# Nanobody mutations at a helical face of Enhancer of rudimentary homolog

A tyrosine projects from a helix of Enhancer of rudimentary homolog, at the heart of the site studied here. Hydrophobic side chains and a loop lie beside it, with charged residues at the margins.

Target sequence: MSHTILLVQPTKRPEGRTYADYESVNECMEGICKMYEEHLKRMDHISPSITYGISQLFDFIDDLADLSCLVYRADIQTYQPYDKDWIKEKIYVLLCWQAQQARK

Starting nanobody (VHH): EVQLAESGGGLVEPGGSLRLSCAASGRTEDIISMGWGRQAPGKQRELVATITIFGTTDYVDSVKGRFTISRDNAKNTVYLQMNSLKPEDTAVYYCNAKSLIGLRTLVDSWGQGTQVTVSS

In silico complex, binder last:
């Protein structure tokens, strides 16, 4: 379990910066997916036939002005920063694992 | 739904080369990896090469160093460069796409196949 701090800036306006913390990297990645789902709910009010796929999730992440996380490393007692590309790959791994478990 | 169209198969002498192509169409936004499987007569289909949307490749041991998978991101097209071909590589080669639908359901799509025959 690695305490993870998510840093989000949705637009270029720095006043919109926020953070959230999670008990693990996987909970952080799930949190990002939930943020995307809330975004879709707002868009679904306008366009209920919006296509929902992994490329659209990654486009949503790319459209954020900034997205990064700090992951606690117990071995060196510090947080390591990670960017959008790392986050996308961790989300990919998580979603693939979850989909494989659901098959069973 | 994803549709896959393979091309590039044929007859080649041992030691020769072929390049397979596969174009994906339809619901390509769900694709998380593409690859190639092959099925020789009397055998089960085996996946021999894969490439993820991050460009990470994987190969079965029997083709490592001889086959190279690549992807054209702009065209949803995957290629298999097959070098140093052996009679054991004779099979129908099928393009594969693995899709993650609704971020929850994994689905494999397969093409119709293209014959590769390696004979002296």

All structures and outcomes were computed by prediction, and none was measured experimentally. Numbering is sequential along each chain, not by an antibody scheme.

That tyrosine, target Y92, initially met binder residues I32 in CDR1 and T52, I53 and F54 in CDR2. Each design introduced binder mutations into the incumbent, the best sequence up to that point, and was compared with it. Mutations were carried forward only when a design became the incumbent.

## CDR3 and the C-terminal helix

Design 1 combined G102M, L103F and L106E. Binder G102 had grazed target Y52, L103 had nestled among target Y36, Y52, I54, L57 and L95, and L106 had met target A99 and Q100, its backbone hydrogen-bonding to target R103. The design was predicted to bind far more weakly. No reliable complex emerged, leaving the cause unresolved.

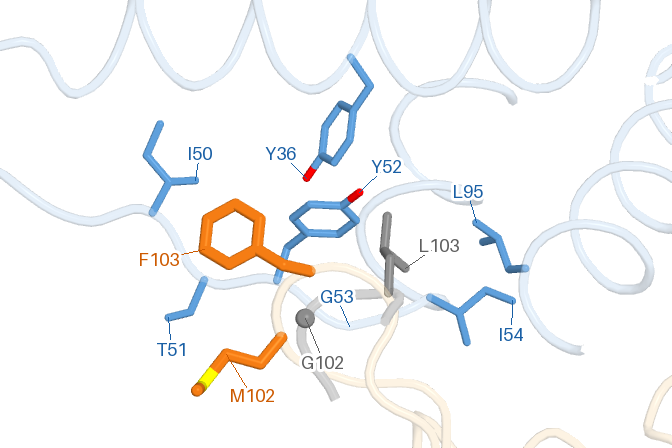
L103F and G102M near target Y36, Y52, I54 and L95, with old side chains gray, new ones orange and target residues blue. Dashes in these pictures mark polar contacts in a single prediction; the discussion ignores those that don't recur across predictions.

Design 2 carried L106R and V107S, replacing the leucine beside target A99, Q100 and R103 and a valine that skimmed that arginine. It underperformed in silico. Binder R106 retained only target A99, and S107 found no steady partner. The salt bridge from binder D108 to target R103 disappeared, as did a hydrogen bond from the binder E29 backbone to target S55. Placing a positive charge near target R103 may have been unfavorable.

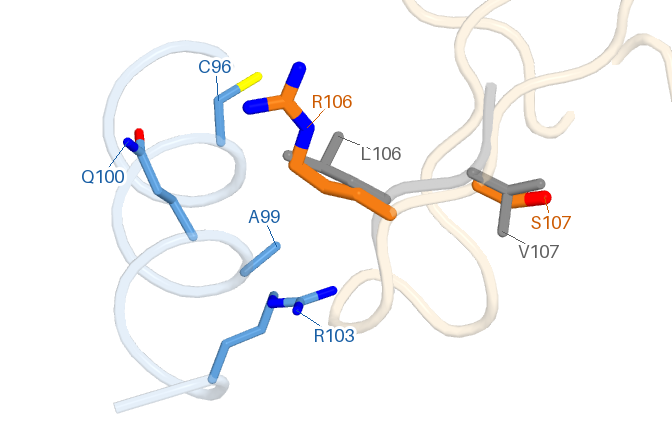
L106R and V107S beside target C96, A99, Q100 and R103.

Design 3 paired L100N with D108Y. The binder's leucine had rested against target L95, and its aspartate had formed the salt bridge with target R103. The pair was expected to reduce affinity sharply. The complex could not be modelled with confidence, perhaps because a hydrophobic contact and a charge pair were removed together.

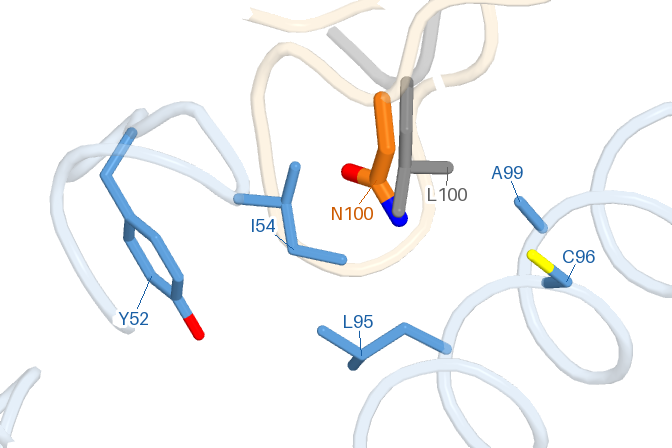
L100N near target I54, L95, C96 and A99.

## CDR2 and the hydrophobic patch

In design 4, F54L replaced a ring lying against target F58, K88, E89 and Y92, while R104K altered a residue only marginally touching target A99. This design outperformed the starting nanobody in silico and became the incumbent. Binder L54 kept the ring's partners, K104 remained peripheral, and the binder I32 backbone gained a hydrogen bond to target Y92. Binder L103 lost target Y36 and L57, and L106 lost its hydrogen bond. A smaller residue at binder position 54 may have let the nanobody settle around the tyrosine, although neither mutation was tested alone.

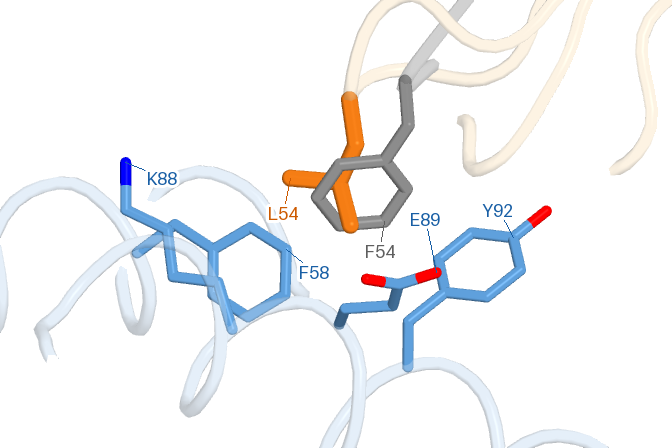
F54L among target F58, K88, E89 and Y92.

Design 5 introduced I53L and L103F. Binder I53 had contacted target I54, F58 and Y92, and binder L103 had contacted target Y52, I54 and L95. The mutations were predicted to impair binding severely. Binder F103 kept the same neighbors, whereas L53 exchanged target Y92 for S55. Losing the tyrosine may have mattered, but the contacts hardly explained so large a decline.

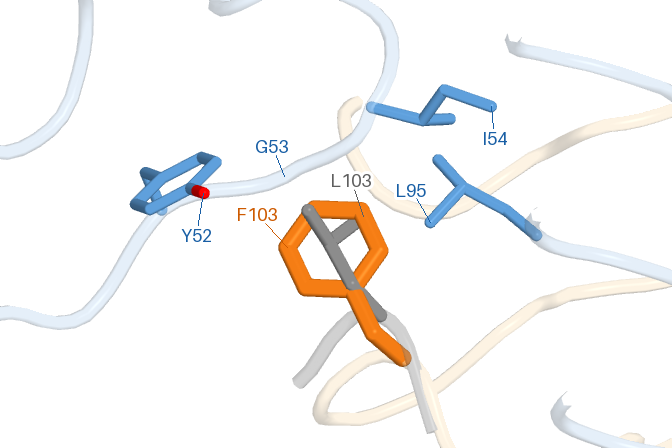
L103F against target Y52, G53, I54 and L95.

Design 6 coupled R27Y, at a residue now just brushing target Y52 and G53, with I53V, at the isoleucine spanning target I54, F58 and Y92. It was expected to be a weaker binder. Binder Y27 made no lasting contact, V53 no longer reached target I54, and binder E29 lost its backbone hydrogen bonds to target I54 and S55. Either mutation could have loosened this edge of the interface.

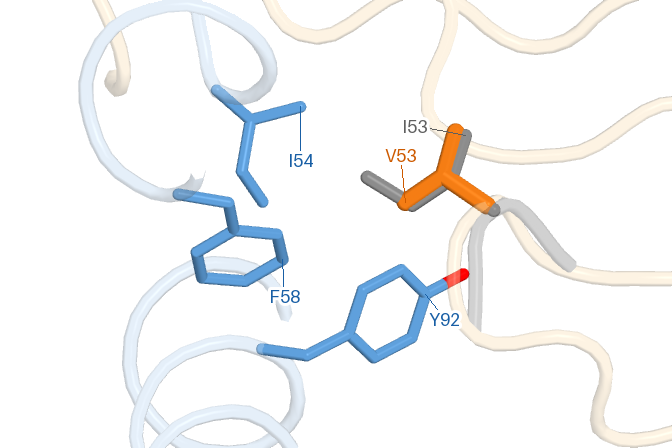
I53V beside target I54, F58 and Y92.

Design 7 comprised I32K, L54M and L103I. Binder I32 had contacted target I54 and Y92, binder L54 had met target F58, K88, E89 and Y92, and binder L103 had met target Y52, I54 and L95. The design underperformed heavily in silico. Its placement was uncertain, and a lysine forced into hydrophobic surroundings was one plausible cause.

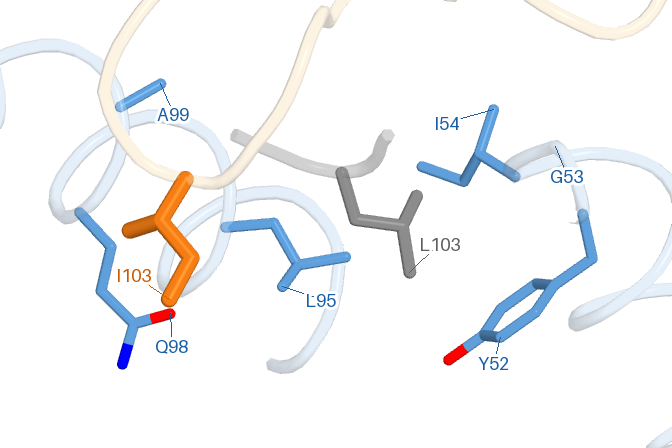
L103I, superimposed on the incumbent's pose, near target Y52, I54 and L95.

## The charged rim and adjoining surface

Design 8 brought together L54V, T56R and L106E. Binder L54 had adjoined target F58, K88, E89 and Y92, T56 had lacked a stable partner, and L106 had touched target A99. The combination was predicted to bind more tightly and became the incumbent. New salt bridges joined binder R56 to target E89 and binder E106 to target R103. Binder V54 kept all its predecessor's partners except target E89, and I53 gained target S55, although I32 lost its hydrogen bond. Complementary charges at both margins probably helped. L106E had also appeared in design 1, suggesting that its companions there were responsible for the decline.

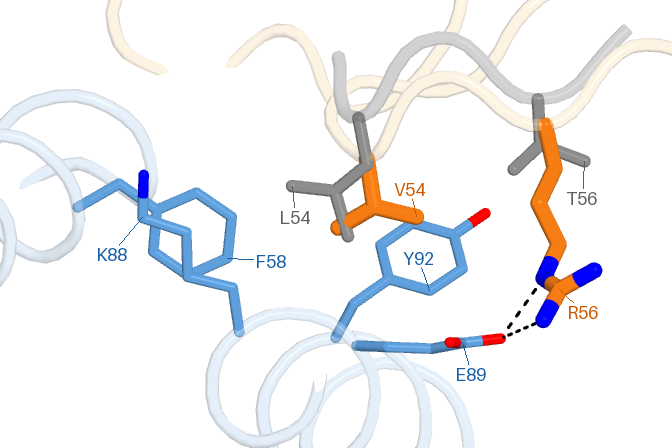
L54V and T56R facing target F58, K88, E89 and Y92.

Design 9 substituted tyrosines, R56Y and L100Y, for the arginine paired with target E89 and the leucine touching target L95 and A99. It was expected to be a much weaker binder. No dependable binding mode was found; a lost salt bridge and crowding against the helix were both possible explanations.

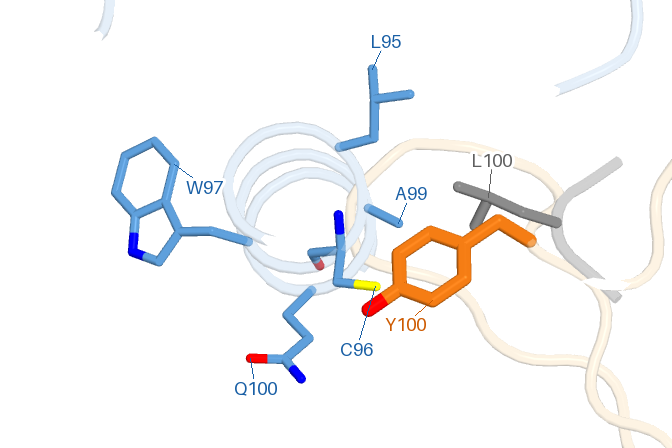
L100Y, overlaid on the incumbent's pose, near target L95, C96 and A99.

Design 10 contained I53L and V54F. Binder I53 had reached target I54, S55, F58 and Y92, and V54 had reached target F58, K88 and Y92. These mutations were predicted to impair binding. The restored ring touched target E89 as well, and binder L103 gained target G53, but binder L53 kept only target I54, and E29 lost a hydrogen bond to target S55. As in design 5, leucine failed to reach target Y92, suggesting that isoleucine's branching fitted better.

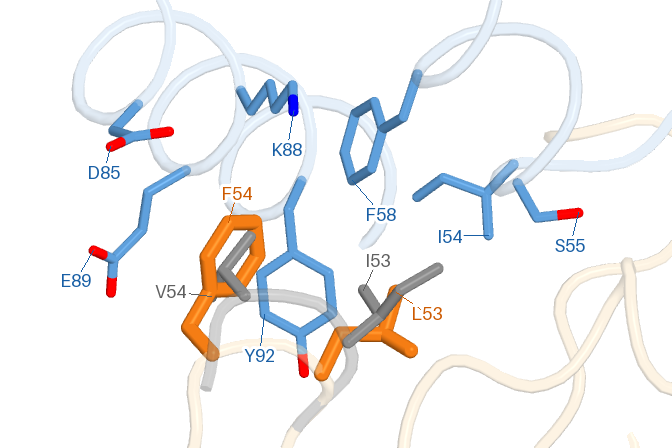
V54F and I53L near target I54, F58, E89 and Y92.

Design 11 combined I53L and L103F with K104L. The binder's isoleucine had contacted target I54, S55, F58 and Y92, its leucine target Y52, I54 and L95, and its lysine the fringe of target A99. A large loss of affinity was expected. No credible complex was obtained, so it remained unclear whether K104L added to the decline seen in design 5.

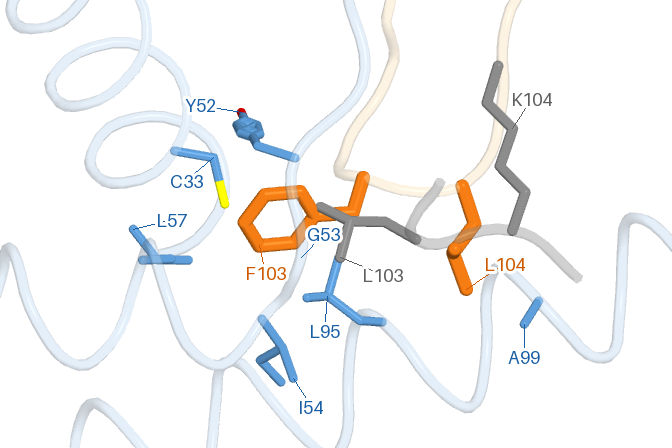
L103F and K104L near target Y52, I54, L95 and A99.

## CDR1, CDR3 and the target loop

Design 12 made I31W, at a residue grazing target I54, and L103R, at the leucine between target Y52, I54 and L95. It was predicted to bind much more weakly. Binder W31 stayed marginal, and K104 gained target A102. The new arginine kept target Y52 and L95, formed salt bridges with target E30 and E37 and hydrogen-bonded to target Q98, but lost target I54. Those polar contacts may not have repaid the cost of burying a charge in place of leucine.

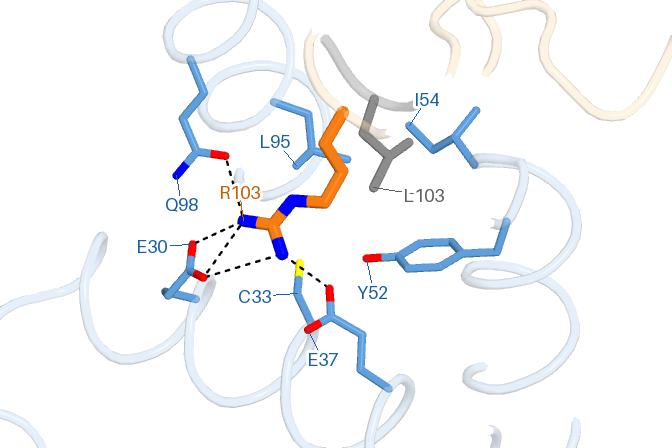
L103R among target E30, E37, Y52, L95 and Q98.

Design 13 joined D30H with V107S. Binder D30 had only skirted target Y52, G53 and I54, and V107 had no steady contact. The pair was expected to enhance affinity, and the design became the incumbent. Binder H30 lay against target Y52 and G53, binder L103 gained target G53, and E106 gained target A99. Because S107 still had no partner, the histidine ring covering the loop was the likelier contributor, though this was not isolated.

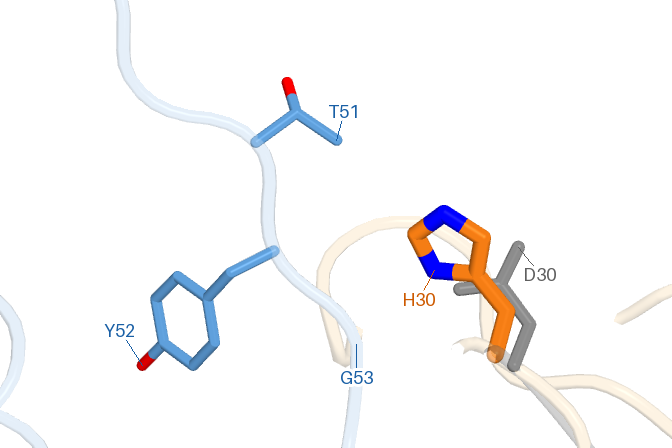
D30H alongside target T51, Y52 and G53.

Design 14 introduced I31Y and L100F, at residues that had brushed target I54 and rested against target L95, respectively. It underperformed by a wide margin in silico. The complex was poorly defined, as in design 9, consistent with limited room for a ring at binder position 100.

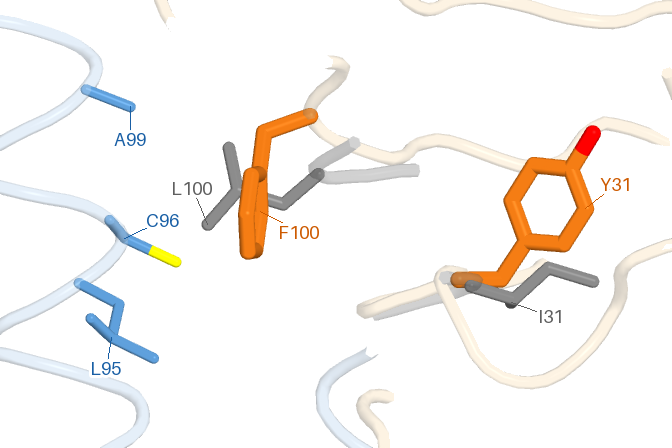
L100F, placed on the incumbent's pose, beside target L95, C96 and A99.

Design 15 carried L100I and L103P. Both binder leucines had contacted target L95, and L103 had also met target Y52, G53 and I54. The changes were predicted to impair binding greatly. Binder I100 added target C96 and A99, but P103 merely grazed target L95, Q98 and A99, and binder H30 lost target Y52. Proline was probably too short to fill the space beside the loop and may have distorted CDR3.

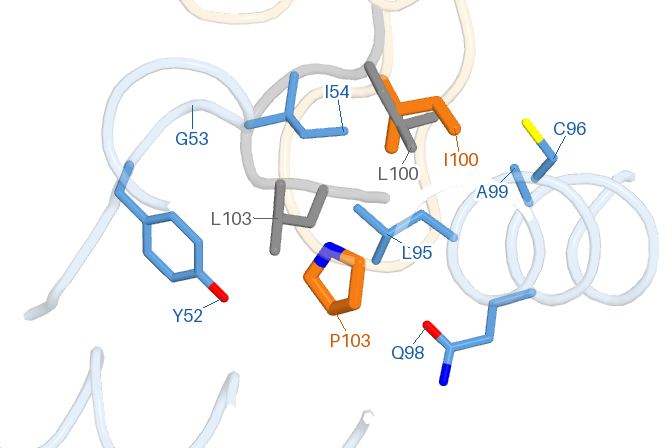
L103P and L100I near target Y52, I54, L95 and A99.

Design 16 paired E29P with K104I. Binder E29 had hydrogen-bonded through its backbone to target I54 and S55 and touched Q56, while K104 had scarcely reached target A99. The design was expected to be a far weaker binder. It yielded no trustworthy pose. Proline lacks an amide hydrogen and restricts the backbone, so it may have disrupted that pairing.

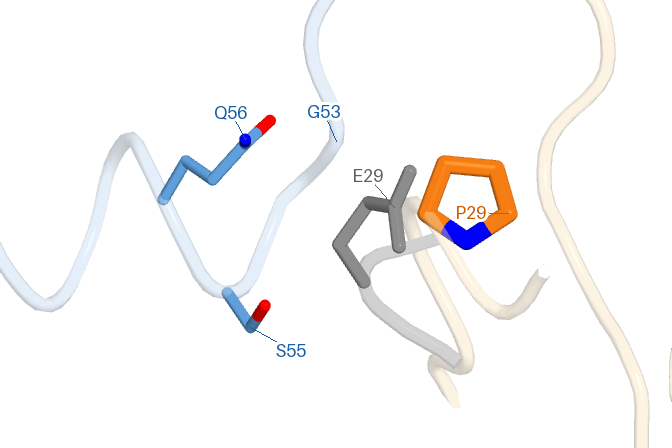
E29P, superimposed on the incumbent's pose, near target G53, S55 and Q56.

## The whole interface

Design 13 was the best overall, carrying D30H, F54V, T56R, R104K, L106E and V107S. Its interface was modelled confidently, and it was predicted to bind far more tightly than the starting nanobody.

Final sequence: EVQLAESGGGLVEPGGSLRLSCAASGRTEHIISMGWGRQAPGKQRELVATITIVGRTDYVDSVKGRFTISRDNAKNTVYLQMNSLKPEDTAVYYCNAKSLIGLKTESDSWGQGTQVTVSS

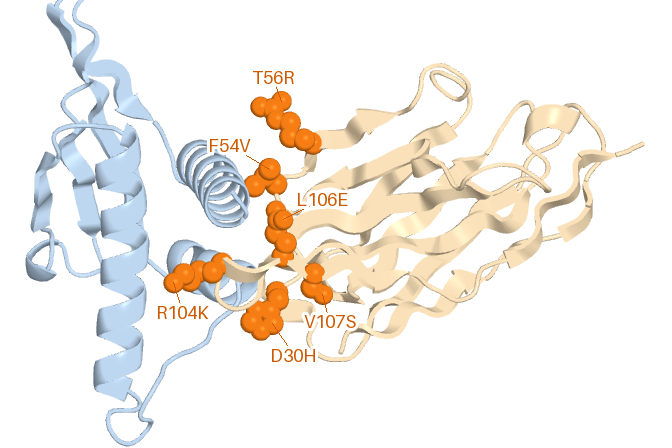
The final complex, with the target pale blue, the binder pale orange and side chains differing from the start as orange spheres.

The predictions favored an aliphatic core in the binder: I32, I53 and a compact V54 around target Y92, the latter two also against F58, with L100 on target L95 and L103 between target Y52, I54 and L95. Along the target loop, they favored binder H30 and an E29 backbone free to pair with target I54 and S55. At the rim, they favored opposite charges, with binder R56 facing target E89 and binder E106 facing target R103.

Every design that replaced binder I32, I53, L100 or L103 underperformed in silico, although each carried more than one mutation. With that caveat, the predictions argued against charges or added rings at these core positions, proline at binder positions 29 and 103, and a positive charge beside target R103.